# Side-chain requirements of a minibinder against ribosomal protein uS4

A helical tryptophan, flanked in sequence by an arginine and a methionine, is the most distinctive residue of the site examined here. The target is the bacterial small ribosomal subunit protein uS4, and its partner is a 71-residue minibinder.

Target sequence: MSEYGQQLREKQKLRWMYGLNERQFQNLFIRAGKLREGTHGDNFMIMLEQRLDNLVFRLGLATTRPQARQLVNHGHVTVDGKRVDIPSYEVQPGQVIGLRERSQNLTIVNDALEATVSRPAYVTFDDNKKEGSLVRLPQREELEPEIDEALVVEYYNQKL

Starting binder: PPFDFPPYENAKNLDMQVAYAGLQMLRDEAAAAGDDDDRDDVRREARELLEFVQGVGPDDDLERAIRELIR

The predicted pose of the binder on its target:
Amino acid sequence: MSEYGQQLREKQKLRWMYGLNERQFQNLFIRAGKLREGTHGDNFMIMLEQRLDNLVFRLGLATTRPQARQLVNHGHVTVDGKRVDIPSYEVQPGQVIGLRERSQNLTIVNDALEATVSRPAYVTFDDNKKEGSLVRLPQREELEPEIDEALVVEYYNQKL
Amino acid sequence: PPFDFPPYENAKNLDMQVAYAGLQMLRDEAAAAGDDDDRDDVRREARELLEFVQGVGPDDDLERAIRELIR
Repeated sequence: MSEYGQQLREKQKLRWMYGLNERQFQNLFIRAGKLREGTHGDNFMIMLEQRLDNLVFRLGLATTRPQARQLVNHGHVTVDGKRVDIPSYEVQPGQVIGLRERSQNLTIVNDALEATVSRPAYVTFDDNKKEGSLVRLPQREELEPEIDEALVVEYYNQKL
Repeated sequence: PPFDFPPYENAKNLDMQVAYAGLQMLRDEAAAAGDDDDRDDVRREARELLEFVQGVGPDDDLERAIRELIR
């Protein structure tokens, strides 16, 4: 496979993994490149992880990222007690993700929580309140090790 | 609408989990497509996803679902 083909394949793989269309993915990539600290690739991977829909999945409130996105889109999810129905909402360390009161007993949520074996070290979860928080930003090493984000950066260096 | 396939946490490996997530994203894009150009973009990306699946672990049901998007 050519060098360009490898870069394109890795970019598509990462984008599919998080479920973003090309415009959303590229816009996030550009935003990550404006940060002064950290590498572009690390910052991009971390910002993907900070998405509300992704964290709903990481907390075990949904079994898949698409299911988590549906929970967010349909207004079931709160951030710091207020409804947020934007899957791309960038969650900051210390913010609390929960469910609105009417959504606490959704069968699909309870099934997802029951199926949850473990959660990443950068989140906490309260089973009684069905609330979790991002306690710190993840390190790149805690995110998908099989993704080579350097290939994604190189792909966009040629395109942008 | 519920997924036609198992939750991607139950998929054989990470690449298959990625493929299921990509399939669902493309189904959503197809449903939201406003014109033939938008729909053609979905077809083109679905062909990419099909090639990916065939390269990492052929799966008859997954390939069939992706081919429905290519139509």

Two binder helices meet around this tryptophan, target Trp16, while the binder's N-terminal loop reaches target Thr64 and Pro66. All structures and binding effects come from computer prediction, not from measurement. Each variant carries mutations in the binder and is compared with the reference, the best design so far.

## 1. Pro1 to Ser, Glu45 to Tyr, Leu49 to Tyr

Binder Glu45 forms a salt bridge with target Arg15 and a hydrogen bond to target Trp16, against which Leu49 also rests; Pro1 grazes target Gln70. Predicted binding is far weaker, and the variant cannot be placed reliably. Loss of the salt bridge and crowding of the tryptophan are both plausible causes.

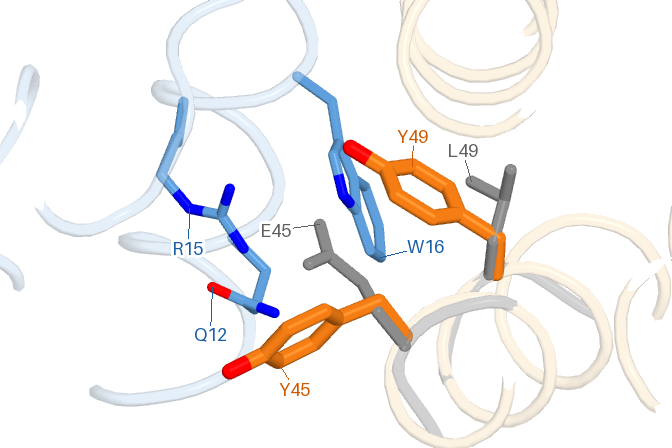
Glu45 to Tyr and Leu49 to Tyr on the reference pose, with old side chains gray, new ones orange, and target Gln12, Arg15 and Trp16 blue. Each close-up shows one of several predicted models, with close polar atoms joined by dashes; the text counts only contacts that most of the models share.

## 2. Tyr8 to Phe, Leu14 to Glu

In the loop, Tyr8 lies against target Phe57 and Thr64 and hydrogen-bonds to target Arg65; in helix 1, Leu14 touches target Met17 and Glu146. The calculation strongly disfavors the pair and yields no dependable complex. Glutamate may be repelled by target Glu146, although the missing tyrosine hydroxyl could also matter.

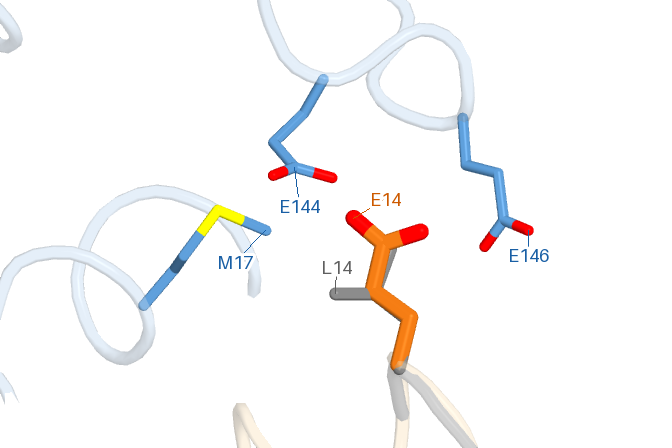
Leu14 to Glu on the reference pose, with target Met17, Glu144 and Glu146.

## 3. Phe3 to Leu, Ala21 to Gly, Glu45 to Lys

Phe3 covers target Pro66 and Gln67, Ala21 brushes target Trp16 and Met17, and Glu45 pairs with target Arg15. Predicted binding is greatly reduced, leaving the binder's position uncertain. Lysine probably repels the arginine, while glycine may loosen helix 1.

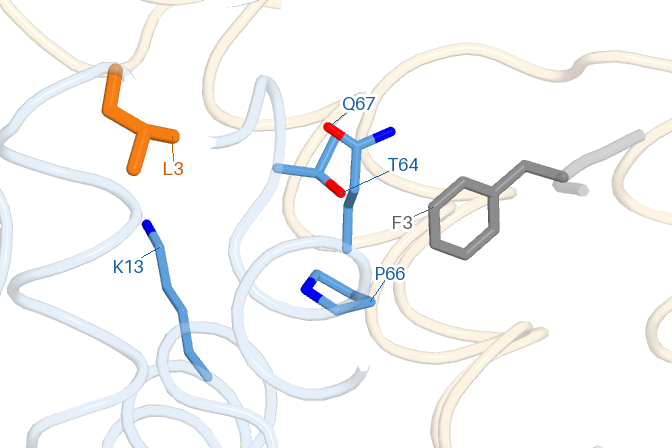
Phe3 to Leu on the reference pose, with target Thr64, Pro66 and Gln67.

## 4. Tyr8 to Leu, Val18 to Phe

Val18, in helix 1, nestles among target Lys13, Trp16 and Met17, and Tyr8 meets target Phe57, Thr64 and Arg65. These mutations are predicted to diminish binding sharply. The binder docks differently, with Phe18 against target Arg9, Gln12 and Trp16 and Leu8 lacking a lasting partner. The ring may be too large for the valine's niche.

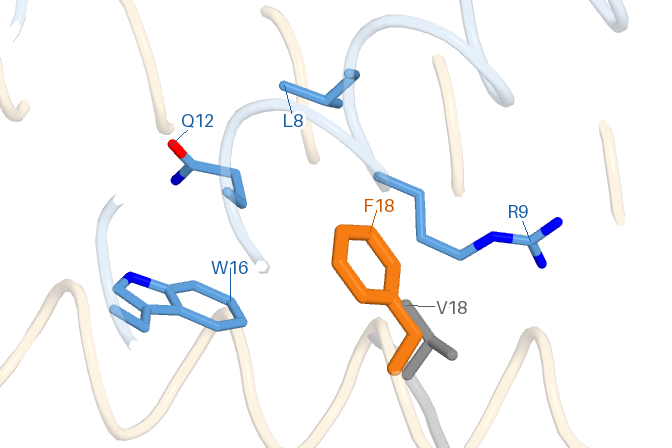
Val18 to Phe with target Arg9, Gln12 and Trp16, the reference binder overlaid on the variant's pose.

## 5. Pro7 to Asp, Phe52 to Tyr

Phe52, in helix 2, lies across target Arg9, Lys13 and Trp16, whereas Pro7 only skims target Thr63 and Thr64. Predicted binding is much weaker. The binder shifts, Tyr52 retains only target Arg9, and Tyr8 and Leu14 leave target Thr64 and Glu146, respectively. The added hydroxyl may fit poorly, or the loop may need proline's rigidity.

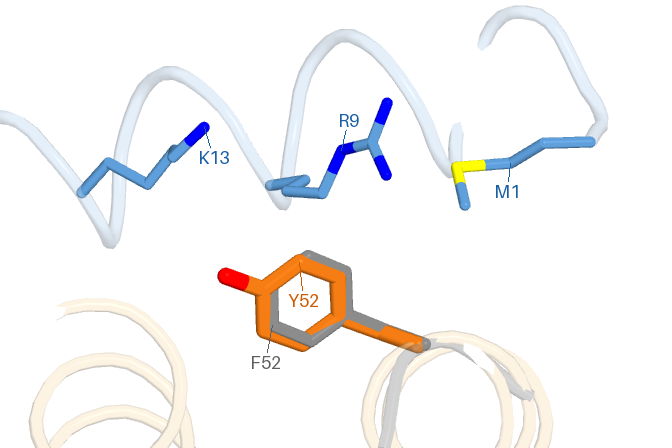
Phe52 to Tyr with target Met1, Arg9 and Lys13, the reference binder overlaid on the variant's pose.

## 6. Val18 to Leu, Glu29 to Lys, Leu49 to Tyr

Both Val18 and Leu49 press against target Trp16, while Glu29 just reaches target Asn21. The variant is heavily disfavored by the calculation, and no credible arrangement emerges. Enlarging both side chains probably overfills the space around the tryptophan.

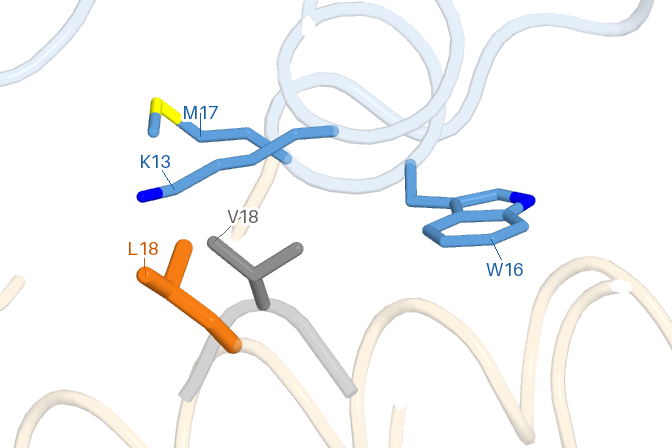
Val18 to Leu on the reference pose, with target Lys13, Trp16 and Met17.

## 7. Tyr8 to Phe, Val18 to Met, Glu51 to Arg

Tyr8 hydrogen-bonds to target Arg65, Val18 sits beside target Trp16, and Glu51 has no persistent partner. Predicted binding is severely reduced, with no trustworthy placement. Every larger residue tried at position 18 accompanies a large loss, which suggests a size limit, though none is tested alone.

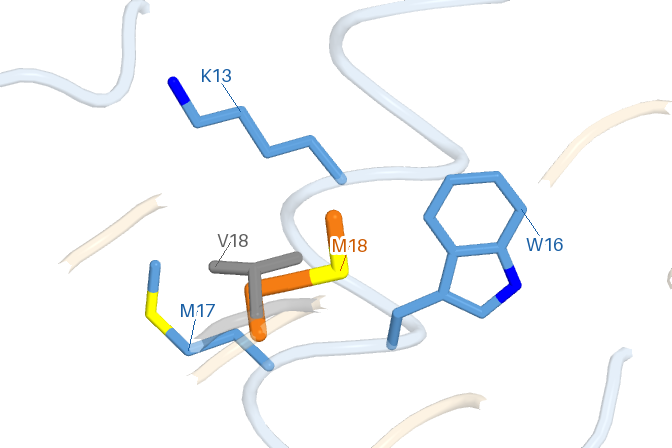
Val18 to Met on the reference pose, with target Lys13, Trp16 and Met17.

## 8. Glu9 to Asp, Leu49 to Met

Glu9 lightly touches target Thr63, and Leu49 supports target Trp16. Although both mutations are conservative, predicted binding is far weaker and the complex is poorly defined. Branched leucine may fit the indole ring better than flexible methionine, but the contacts do not explain so large an effect.

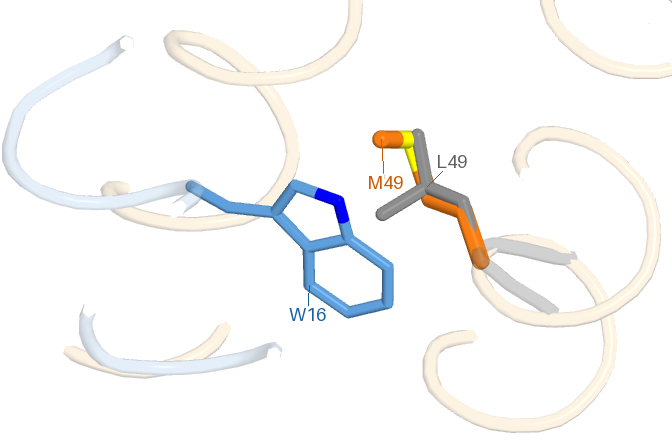
Leu49 to Met on the reference pose, with target Trp16.

## 9. Phe3 to Glu, Glu9 to Asp, Leu49 to Lys

Phe3 rests on target Pro66 and Gln67, Glu9 borders target Thr63, and Leu49 adjoins target Trp16. The combination is predicted to diminish binding greatly, and its docking remains unresolved. Charges at two formerly hydrophobic contacts are probably costly to remove from water.

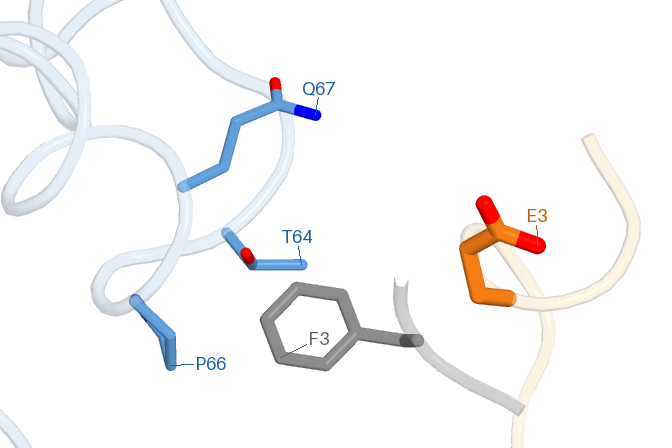
Phe3 to Glu on the reference pose, with target Thr64, Pro66 and Gln67.

## 10. Gln24 to Glu, Asp28 to Leu

In helix 1, Gln24 contacts target Pro66, while Asp28, a turn further along, has no stable partner. Predicted binding is stronger, and both mutations enter the reference.

Glu24 keeps the proline contact and adds packing and a hydrogen bond with target Thr64. Leu28 settles against target Pro66 and Gln70, as Phe3 leaves the proline. Leucine suits that nonpolar ring better than aspartate would, but either mutation could account for the gain.

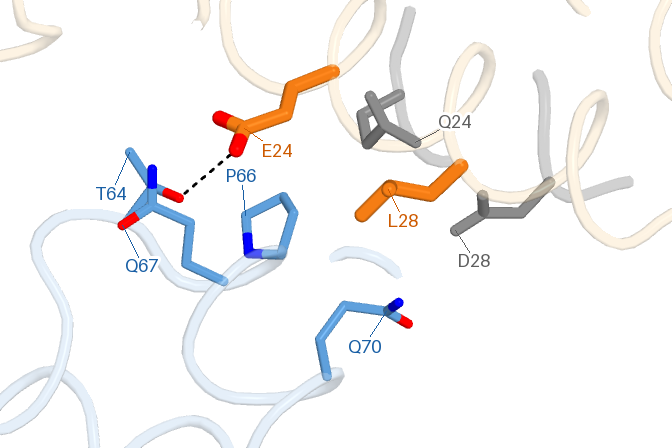
Gln24 to Glu and Asp28 to Leu, with target Thr64, Pro66, Gln67 and Gln70.

## 11. Met25 to Tyr, Leu49 to Ile

Met25 lies over target Gly19, and Leu49 against target Trp16. Predicted binding is reduced, so neither mutation is kept. In a shifted pose, Tyr25 touches target Gly19, Pro66 and Arg69, and Ile49 still meets the tryptophan. Phe5 and Pro6 gain contacts, but Tyr8 and Leu14 lose target Thr64 and Glu144, respectively. Isoleucine branches nearer the backbone than leucine and may alter how helix 2 sits, though its effect is not isolated.

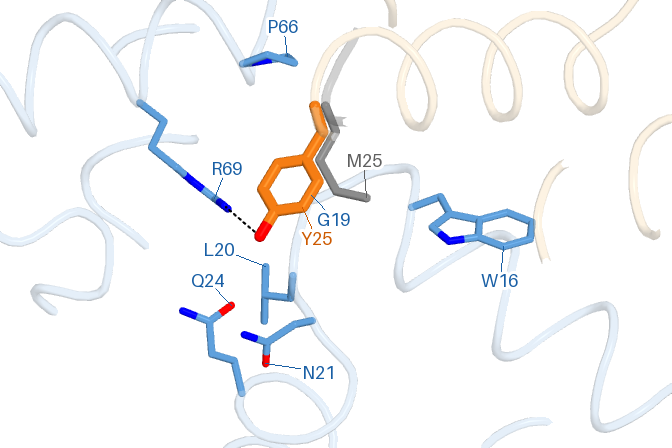
Met25 to Tyr, with target Gly19, Leu20, Asn21, Pro66 and Arg69.

## 12. Leu14 to Arg, Met25 to Tyr, Gly55 to Ser

In the reference, Leu14 touches target Met17, Glu144 and Glu146, Met25 covers target Gly19, and Gly55 makes no regular contact. These mutations are predicted to boost binding, and all three are carried forward.

Arg14 forms a salt bridge with target Glu144, and Ser55 a hydrogen bond with target Arg9. Tyr25 hydrogen-bonds to target Arg15 and spreads over target Gly19, Leu20 and Asn21, while Leu28 loses target Gln70. Complementary charge and broader loop coverage plausibly contribute together. Since Tyr25 also occurs in variant 11, its placement appears to depend on the accompanying mutations.

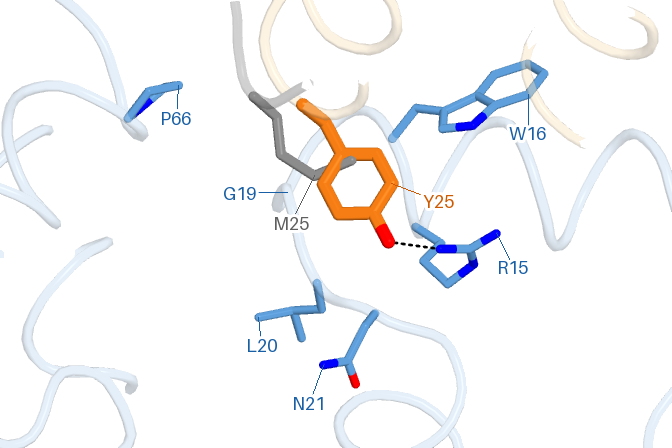
Met25 to Tyr, with target Arg15, Gly19, Leu20 and Asn21.

## 13. Arg14 to Pro, Gly22 to Ala, Glu24 to Gln

Arg14 pairs with target Glu144, Gly22 scarcely reaches target Trp16, and Glu24 leans on target Pro66. The calculation strongly disfavors this variant. Pro14 touches target Glu146, Ala22 presses on the tryptophan, and Gln24 stays on target Pro66. The binder shifts, drawing Tyr25 off target Leu20 and Asn21. Proline removes the salt bridge and may distort helix 1, while alanine's methyl group could push that helix outward.

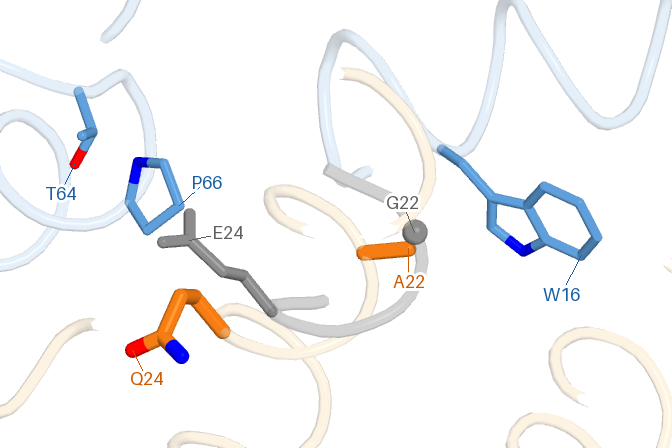
Glu24 to Gln and Gly22 to Ala, with target Trp16, Thr64 and Pro66.

## 14. Phe5 to Ala, Glu45 to Tyr

Phe5 has no consistent partner, whereas Glu45 links target Arg15 and Trp16. Predicted binding is much weaker. Tyr45 instead touches target Asn21 and hydrogen-bonds to the backbone of target Glu22. As the binder moves, Tyr25 trades target Leu20 and Asn21 for target Tyr18, and Arg14 gains a salt bridge to target Glu146. These contacts apparently cannot replace those of Glu45, consistent with variants 1 and 3.

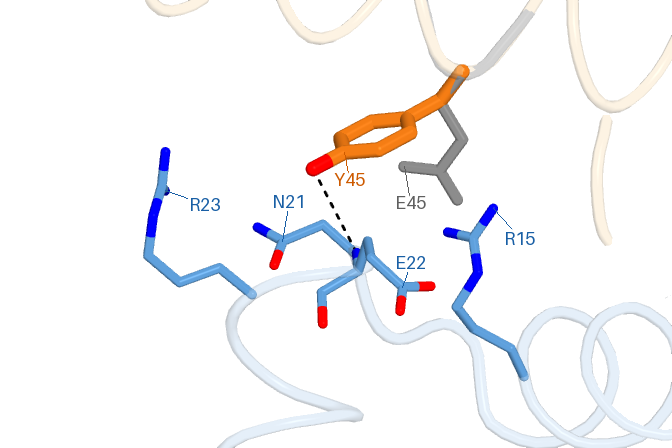
Glu45 to Tyr with target Arg15, Asn21 and Glu22, the reference binder overlaid on the variant's pose.

## 15. Arg14 to Phe, Tyr25 to Gln, Glu48 to Gln

Arg14 engages target Glu144, Tyr25 spans target Arg15 and Gly19 through Asn21, and Glu48 hydrogen-bonds to target Gln12. Together the mutations are predicted to diminish binding. Phe14 lies against target Met17, Glu144, Glu146 and Ile147, and Gln25 retains only target Gly19. Gln48 keeps its hydrogen bond and touches target Trp16, to which Glu45 no longer hydrogen-bonds. The extra packing seems not to repay the lost polar interactions and loop coverage.

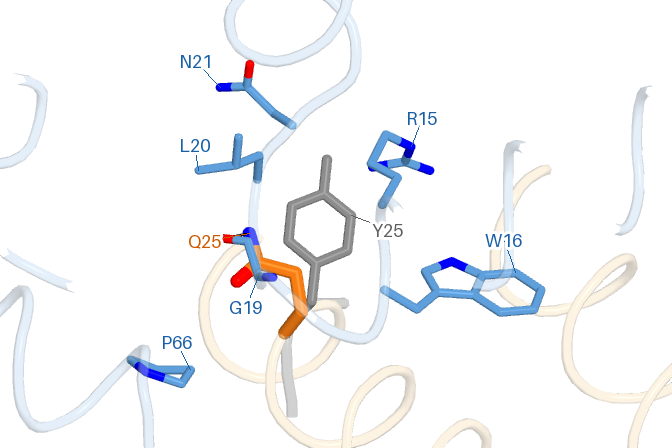
Tyr25 to Gln, with target Arg15, Gly19, Leu20 and Asn21.

## 16. Arg14 to Lys, Ala21 to Glu

Arg14 bridges to target Glu144, and Ala21 makes faint contact with target Trp16 and Met17. The variant is disfavored by the calculation, despite salt bridges from Lys14 to target Glu146 and from Glu21 to target Arg65. The binder shifts, Tyr25 leaves target Leu20 and Asn21, and Glu45 loses its hydrogen bond to the tryptophan. The new charge pairs may pull the binder away from a better fit.

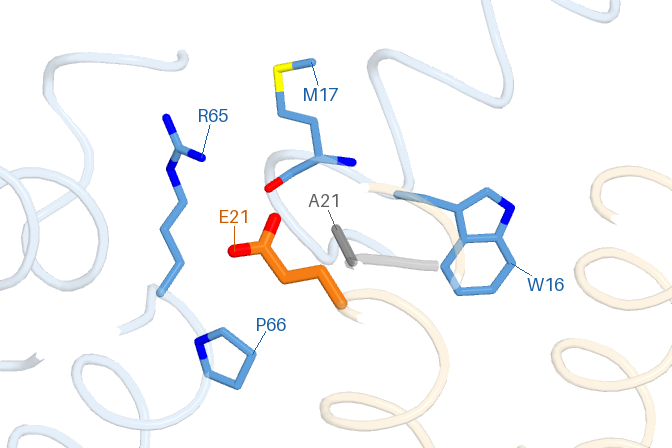
Ala21 to Glu, with target Trp16, Met17, Arg65 and Pro66.

## 17. Asp4 to Arg, Phe5 to Met

Neither Asp4 nor Phe5, both in the loop, maintains contact with the target. Predicted binding is essentially unchanged, and the reference stands. The pose shifts, but neither new side chain finds a lasting partner, which probably explains the tolerance.

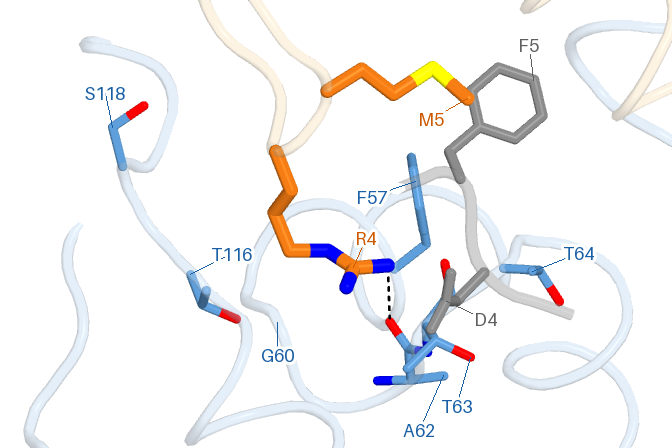
Asp4 to Arg and Phe5 to Met with target Phe57, Thr63 and Thr64, the reference binder overlaid on the variant's pose.

## The final design and what the target favors

Variant 12 is the best design overall, with predicted binding far stronger than at the start and a confidently modelled interface. It carries Gln24 to Glu and Asp28 to Leu from variant 10, plus Leu14 to Arg, Met25 to Tyr and Gly55 to Ser.

Final binder: PPFDFPPYENAKNRDMQVAYAGLEYLRLEAAAAGDDDDRDDVRREARELLEFVQSVGPDDDLERAIRELIR

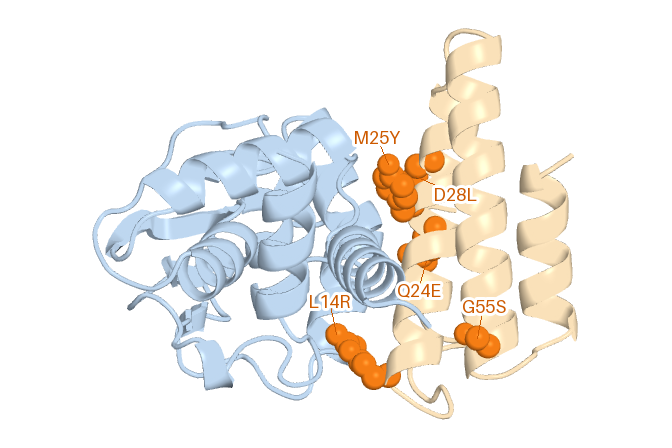
The final complex, with the target pale blue, the binder pale orange and side chains that differ from the start as orange spheres.

The predictions favor a closely fitted hydrophobic center around target Trp16, built from compact Val18, Leu49 and aromatic Phe52. Polar binder residues surround it: Glu45 engages target Arg15 and Trp16, Asp15 pairs with target Lys13, and Glu48 hydrogen-bonds to target Gln12.

The predicted gains lie at the rim, although they arise in groups and cannot be assigned to single mutations. The favored arrangement has arginine at binder position 14 facing target Glu144, tyrosine at 25 covering target Gly19 through Asn21, glutamate at 24 and leucine at 28 against target Pro66, and serine at 55 bonding to target Arg9.

The calculation disfavors combinations that enlarge binder positions 18, 21 or 22, replace Leu49 or Phe52, remove the acid at 45, or put glutamate or proline at 14. It generally favors added contacts when they preserve the fit around the tryptophan, and not when they displace the binder.